# Editing a nanobody against a PemK/MazF family toxin

The target was a PemK/MazF family toxin from a type II toxin-antitoxin system of Alphaproteobacteria.

Target sequence: MTFEPFDVVVLPFPYSDRLAEKRRPALVVSAAGMGASLERLWVAMITTDRDRRLFGDASIGDPDAAGLPAASIIRASKIATIELTHVVRRAGRLATADQDAARLALKACAGF

Starting nanobody, numbered sequentially rather than by an antibody scheme: EVQLVESGGGLVQAGGSLRLSCVASGITLGNGQSAWYRQPPGNERDWVATIIARFTSYADSVKGRFTVSRDNAKNTLYLQMNSLEPEDTATYYCWDGFNRIWGQGTLVTVSS

Predicted complex (target, then binder):
Amino acid sequence: MTFEPFDVVVLPFPYSDRLAEKRRPALVVSAAGMGASLERLWVAMITTDRDRRLFGDASIGDPDAAGLPAASIIRASKIATIELTHVVRRAGRLATADQDAARLALKACAGF
Amino acid sequence: EVQLVESGGGLVQAGGSLRLSCVASGITLGNGQSAWYRQPPGNERDWVATIIARFTSYADSVKGRFTVSRDNAKNTLYLQMNSLEPEDTATYYCWDGFNRIWGQGTLVTVSS
Repeated sequence: MTFEPFDVVVLPFPYSDRLAEKRRPALVVSAAGMGASLERLWVAMITTDRDRRLFGDASIGDPDAAGLPAASIIRASKIATIELTHVVRRAGRLATADQDAARLALKACAGF
Repeated sequence: EVQLVESGGGLVQAGGSLRLSCVASGITLGNGQSAWYRQPPGNERDWVATIIARFTSYADSVKGRFTVSRDNAKNTLYLQMNSLEPEDTATYYCWDGFNRIWGQGTLVTVSS
């Protein structure tokens, strides 16, 4: 199974929380060739938490296209490497304007 | 109390230029996600341009003619519109991604 940049996937997002088995949406930010070659993805956090604005946050304007049930943000400052076998499913794909916002947020955080 | 106020719209001849302003109050635009949209008469609202930090992105229809910028000292988002065409006639809206709020809009009419 191949995932492309800006696919939204459901997976157990890696963190030290005791509820580590909770499955959460995340944004694929790695090239499809990386997944096929290395069986890994780079993903950015997707969250509904808007209590704090963090550098690199971008709002998702069309959550339905992304397969998201609620207003959400892309937290481009929170990137993880995920084994491909840990992906539960593809929930959707960002709409074009949201892909453009994600690119800008990722550039801001990546420094290039 | 959060407010975005657009100004600078008006009637301009084809080939002309306008500069739109969007002053934010109650929030700081900073390095966050800000955007311009437009709604042509009788049509849906279309994305025009986005800025996050120093990075910008544009709809294909305006690339090379429009420039989005931000002056953080004045807490103001700008849209410089050059080489205006009758198809650019629309109400232009400022949008803040963090608060998900819209301005009231400013009408731009481009005549031949």

All structures were modeled, and every effect on binding is a computed estimate that no experiment has checked.

## Design 1: N31V, I52S and F98Y

Together, N31V, I52S and F98Y were expected to hurt binding greatly. In the starting binder, I52 in CDR2 lay against the target's helical residues A101, L104 and A105, F98 in CDR3 met target R52 and R53, and N31 in CDR1 grazed target F55. The edited binder could not be placed reliably. Serine may have covered the nonpolar helix face poorly, but that cause was not isolated. The start remained the running best.

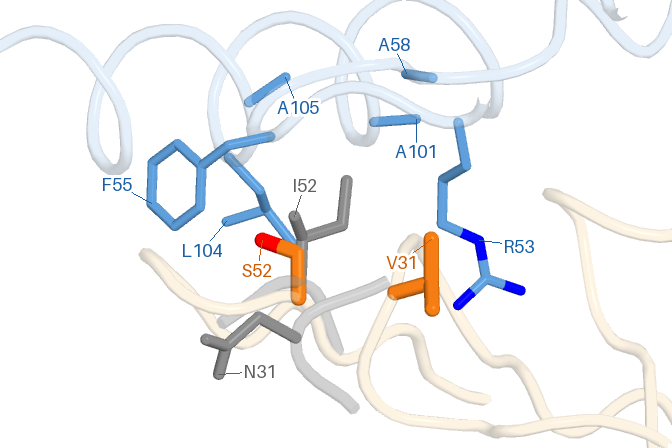
I52S and N31V laid onto the earlier pose near target F55, A101, L104 and A105, with old side chains gray, new ones orange and target residues blue. Each close-up shows one of several predicted models, with close polar atoms joined by dashes; the description keeps to bonds found in a majority of the models.

## Design 2: S57T and F98W

S57T with F98W was expected to leave binding about the same. Binder T57 kept serine's contact with target L104 and added target D100. The larger W98 reached beyond target R52 and R53 to R50, D57 and I73, and made a backbone hydrogen bond with target R50. The broader contact brought no clear gain, and neither edit was kept.

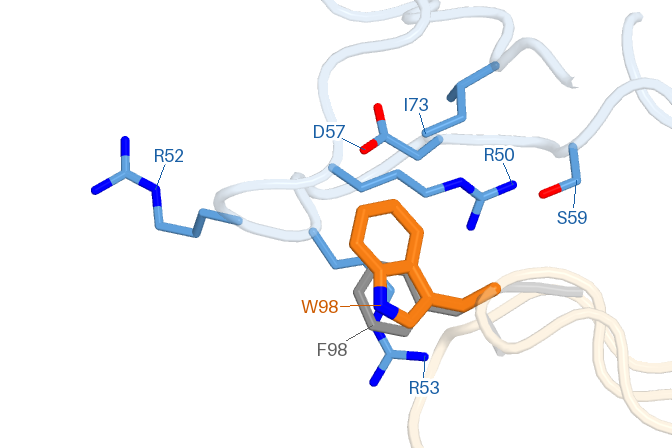
F98W beside target R50, R52, R53, D57 and I73.

## Design 3: G32Y, A53W and F55L

The combination of G32Y, A53W and F55L was expected to help greatly. Binder G32 had made no lasting contact, whereas Y32 lay against target R53, D57 and A58 and hydrogen-bonded to target R53 and S59, including the S59 backbone. Binder A53 had only brushed target A108, but W53 covered the target's L54, F55 and G56 loop and bonded to the backbone of target D57. Binder L55 retained phenylalanine's contacts with target L104, K107 and A108.

The gain plausibly came from replacing tiny residues with rings that could both cover surface and donate hydrogen bonds, though the edits were not separated. All three entered the new running best.

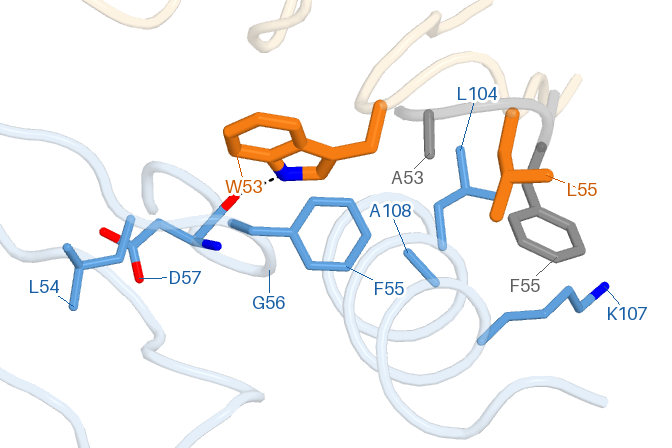
Binder edits F55L and A53W among target L54, F55, G56, D57, L104 and A108.

## Design 4: Y32N and T56V

Y32N and T56V were expected to hurt considerably, and were discarded. Binder N32 held none of tyrosine's contacts, suggesting that a short polar side chain could not span the gap. Binder W53 also lost its contact with target L54 and its bond to target D57. Binder position 56 only skimmed target L104 with either side chain.

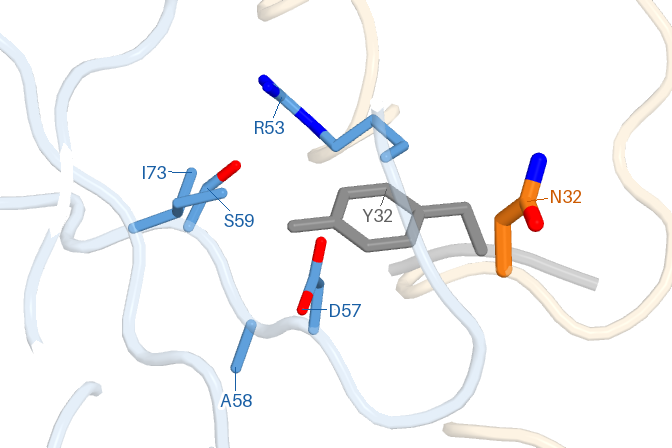
Y32N near target R53, D57, A58 and S59.

## Design 5: T50Y and F98E

Pairing T50Y with F98E was expected to hurt. Binder T50 had scarcely reached target L104, while Y50 met target A97, D100 and A101 and bonded to the A97 backbone. Binder E98 kept phenylalanine's contacts with target R53 but lost target D51. A negative charge near that aspartate may have been unfavorable, or the tyrosine may have crowded the helix. The running best stood.

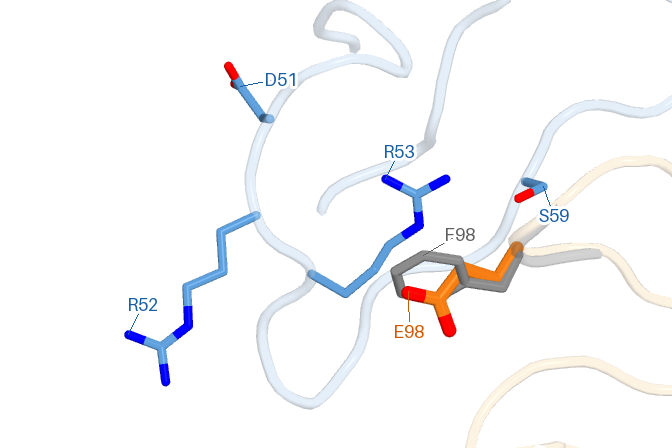
F98E beside target D51, R52 and R53.

## Design 6: Y32M, F98Y and R100K

Y32M, F98Y and R100K were expected to hurt severely, and were dropped. No dependable complex emerged, leaving only the old contacts as clues. Methionine lacked the ring and hydroxyl of binder Y32. Binder R100 had formed a salt bridge with target D49 and bonded to the backbones of target I60 and S72, a network that lysine might not reproduce despite its equal charge.

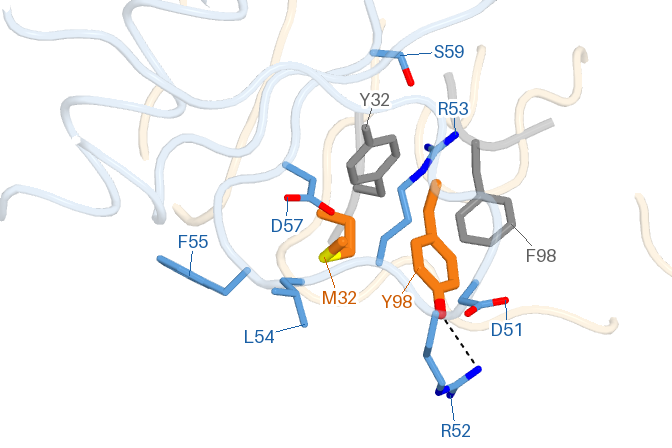
Y32M and F98Y near target D51, R53, D57 and S59.

## Design 7: Y32F and S57F

Making Y32F alongside S57F was expected to hurt greatly. The model settled on no trustworthy arrangement. Binder F32 lacked tyrosine's hydroxyl for bonding near target R53 and S59, while F57 put a bulky ring where a small serine had met target L104. Either could have been responsible, and Design 3 remained the running best.

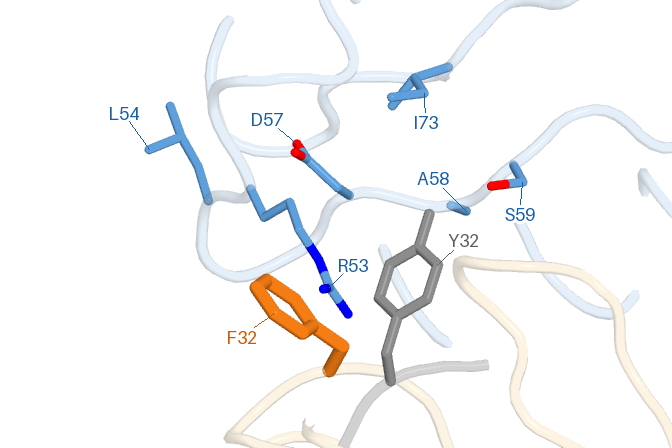
Y32F among target R53, D57, A58 and S59.

## Design 8: W53Y and F98L

W53Y and F98L were expected to help. Binder Y53 gave up tryptophan's contact with target L54, but lay against target F55, G56, D57 and A108 and bonded to the G56 backbone as well as that of D57. Binder L98 still touched target R53, without phenylalanine's backbone bond or contact with target D51. The added loop bond may have contributed, but so might the leucine. Both edits were carried forward in the new running best.

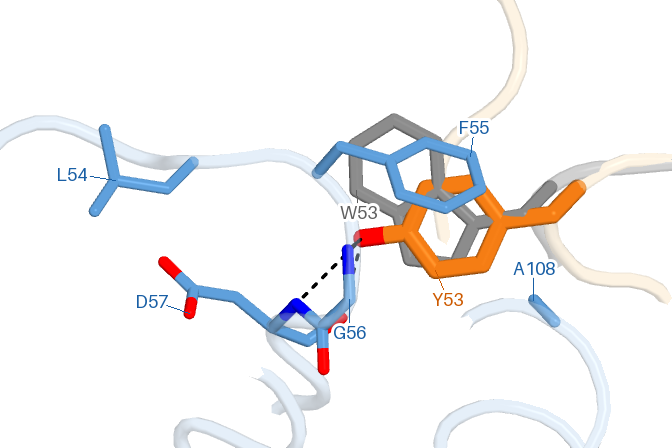
W53Y beside target F55, G56, D57 and A108.

## Design 9: T28P and Y53W

T28P combined with Y53W was expected to hurt substantially, and was not kept. Binder W53 touched target F55 and A108 but made none of tyrosine's bonds to the target backbone. P28 grazed target R53, where threonine had held no steady contact. The unedited binder Y32 lost its bond to target R53 and its packing against target D57 and A58. Proline, which restricts the backbone, may have distorted CDR1.

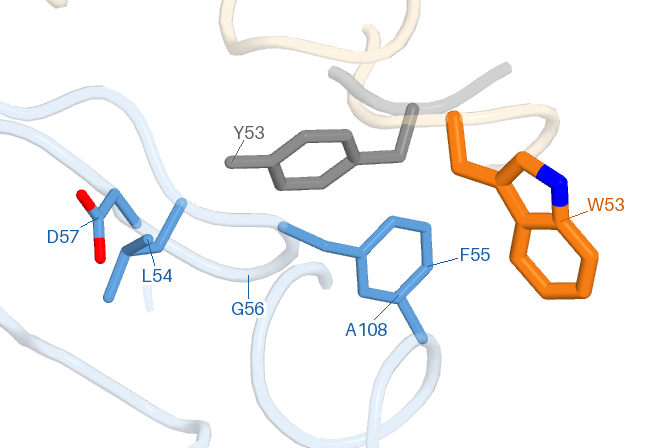
Y53W near target F55, G56, D57 and A108.

## Design 10: Y53Q and G97L

The edits Y53Q and G97L were expected to hurt greatly, leaving the running best unchanged. The binder had no reliable placement. Glutamine removed the ring that had covered target F55 and G56. Binder G97 had made a backbone hydrogen bond with target S59, and such a close approach may have left no room for leucine.

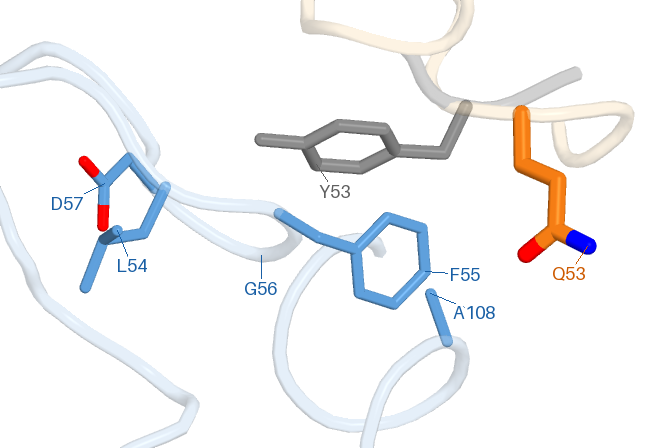
Y53Q near target F55, G56 and D57.

## Design 11: G97S, L98Y and R100K

Changing CDR3 through G97S, L98Y and R100K was expected to hurt severely. The new contacts could not be determined with confidence. Previously, binder G97 had bonded to target S59, L98 had touched target R53, and R100 had engaged target D49, I60, A71 and S72. Added bulk or the loss of arginine's branched, hydrogen-bonding tip could have disrupted this fit. None of the edits was kept.

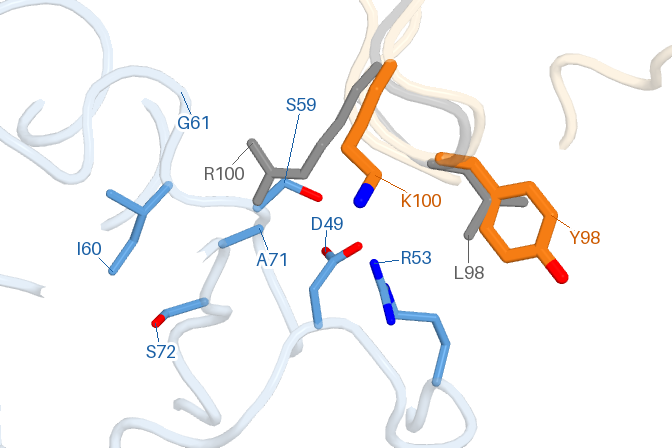
R100K and L98Y laid onto the earlier pose near target D49, R53, I60 and S72.

## Design 12: Y53N, T56G and W95Y

Y53N, T56G and W95Y were expected to hurt considerably, and were set aside. No convincing complex was found. Binder N53 was probably too small to replace tyrosine on the target loop, and Y95 shrank the ring that had rested on target G61. Binder T56 had hardly touched target L104, although glycine there might have loosened CDR2.

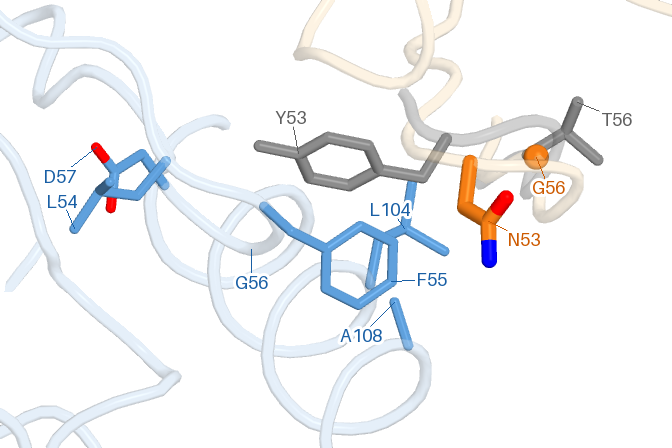
Y53N and T56G near target F55, G56, D57 and L104.

## Design 13: Y53W and Y58S

Y53W together with Y58S was expected to help, and this design became the running best. Binder W53 regained target L54 and kept the bond to the target D57 backbone, but lost tyrosine's bond to target G56. Binder T50 gained contact with target L104. Neither Y58 nor S58 of the binder touched the target consistently.

These contacts did not clearly explain the gain. Y53W had also appeared in the much poorer Design 9, so the accompanying edit evidently mattered, even at a position with little or no target contact.

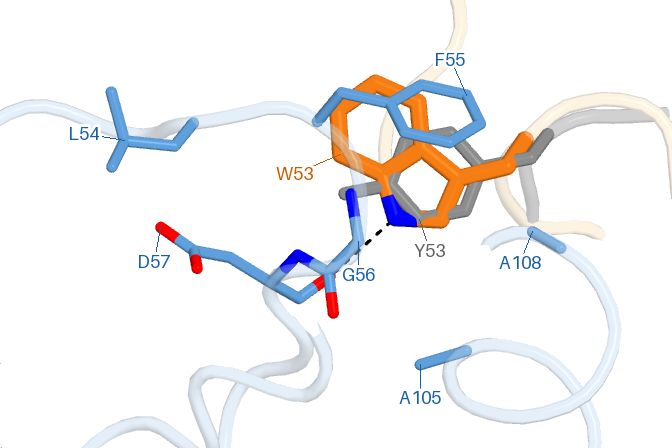
Y53W beside target L54, F55, G56, D57 and A108.

## Design 14: T28P and N31D

T28P and N31D were expected to hurt, and were not retained. Neither binder position held a steady target contact before or after. Elsewhere, binder W53 lost target L54 and G56, and I52 exchanged target A58 for A101. As in Design 9, proline in CDR1 accompanied losses at other positions, suggesting an indirect effect through loop shape.

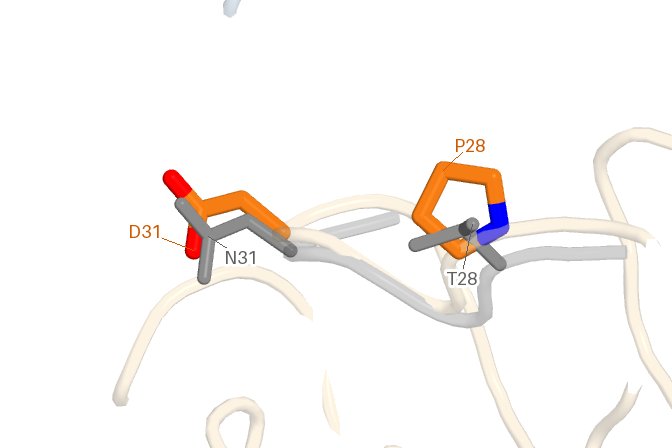
T28P and N31D, with no target residue close enough to be drawn.

## Design 15: W53F and T56S

Introducing W53F and T56S was expected to hurt, so the running best stood. Binder F53 touched target F55, G56, A105 and A108, but lost target L54 and the bond to the target D57 backbone. Binder position 56 remained marginal beside target L104. Phenylalanine's ring has no hydrogen-bond donor, which offered a likely explanation.

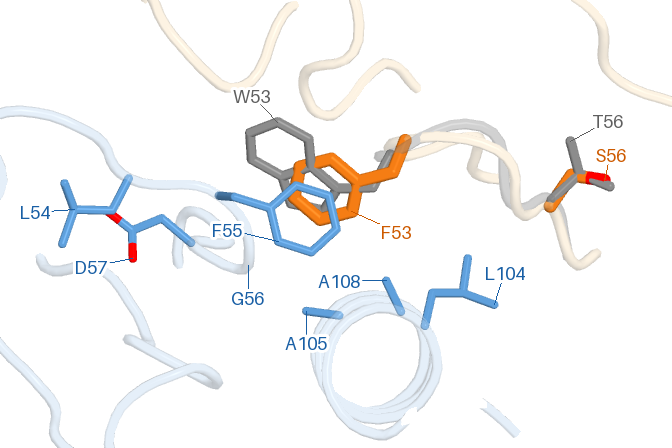
W53F and T56S near target F55, G56, D57, L104 and A108.

## Design 16: Y32F, T50I and S57G

Y32F, T50I and S57G were expected to hurt greatly, and were discarded. Binder F32 still lay against target R53, D57, A58 and S59, but tyrosine's hydrogen bonds were gone. Binder G57 lost serine's bond to target D100 and most of its contact with target L104, while I50 met target A101 instead of L104. Packing apparently could not compensate for the lost polar contacts.

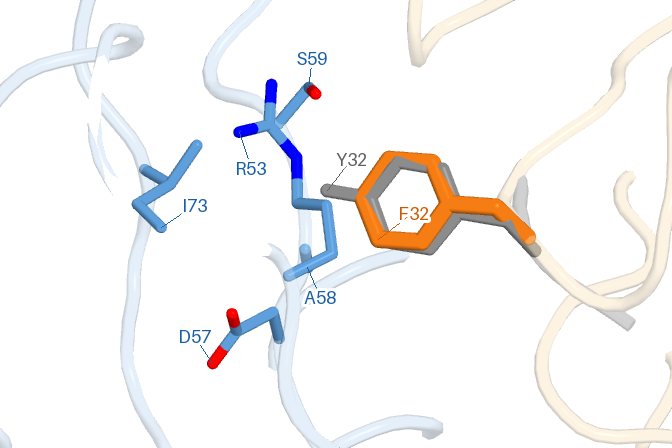
Y32F beside target R53, D57, A58 and S59.

## Design 17: Y32R and R100K

Y32R paired with R100K was expected to hurt severely, and neither was kept. The binder's position became uncertain. Its R32 would have brought positive charge close to target R53, formerly tyrosine's partner, and K100 may have failed to link target D49, I60 and S72 as arginine had.

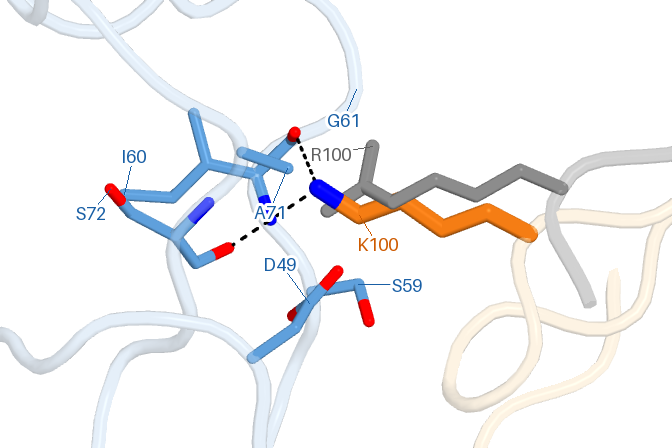
R100K near target D49, I60, A71 and S72.

## Design 18: Y32F, L55S and S57H

Together, Y32F, L55S and S57H were expected to hurt greatly, and the running best stayed in place. No reliable complex was obtained. Besides removing the hydroxyl of binder Y32, the edits took leucine away from target L104, K107 and A108 and replaced the serine bonded to target D100. Contacts with both strand and helix may have suffered.

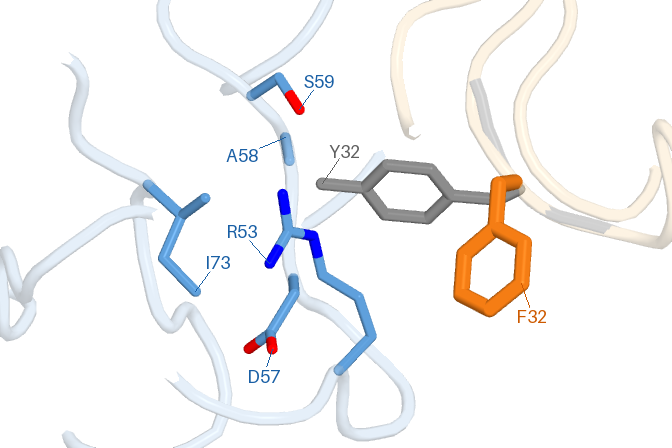
Y32F laid onto the earlier pose near target R53, D57, A58 and S59.

## The final design and what the target wants

Design 13 was the best overall. It carried G32Y, A53W, F55L, Y58S and F98L, which together were expected to help binding greatly relative to the start, and its interface was modeled with confidence.

Final sequence: EVQLVESGGGLVQAGGSLRLSCVASGITLGNYQSAWYRQPPGNERDWVATIIWRLTSSADSVKGRFTVSRDNAKNTLYLQMNSLEPEDTATYYCWDGLNRIWGQGTLVTVSS

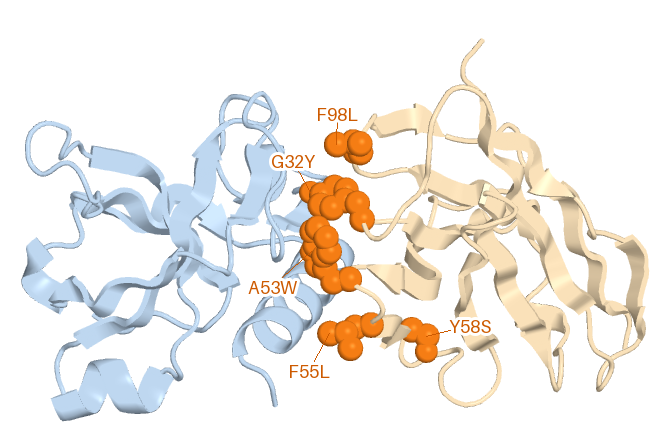
The whole final complex, with the target pale blue, the binder pale orange and side chains that differ from the start as orange spheres.

Because edits always came in groups, preferences at single positions remained inferences. The predictions favored aromatic side chains that also donate hydrogen bonds: tyrosine at binder position 32, facing target R53 and the D57 to S59 strand, and tryptophan or tyrosine at binder position 53, covering the target loop and bonding to its backbone.

Against the target helix around L104, they favored nonpolar binder I52 and L55 beside small T50 and S57, with framework Y37 and W47 meeting target A97. In CDR3, the favored binder kept W95 on target G61, G97 close to target S59, a nonpolar L98 on target R53, and R100 linking target D49 with nearby backbone.

The predictions disfavored every design that replaced binder Y32, G97 or R100, put proline at binder position 28, or exchanged the hydrogen-bonding ring at binder position 53 for phenylalanine, glutamine or asparagine. Overall, they favored side chains that both covered the target's surface and met its polar groups.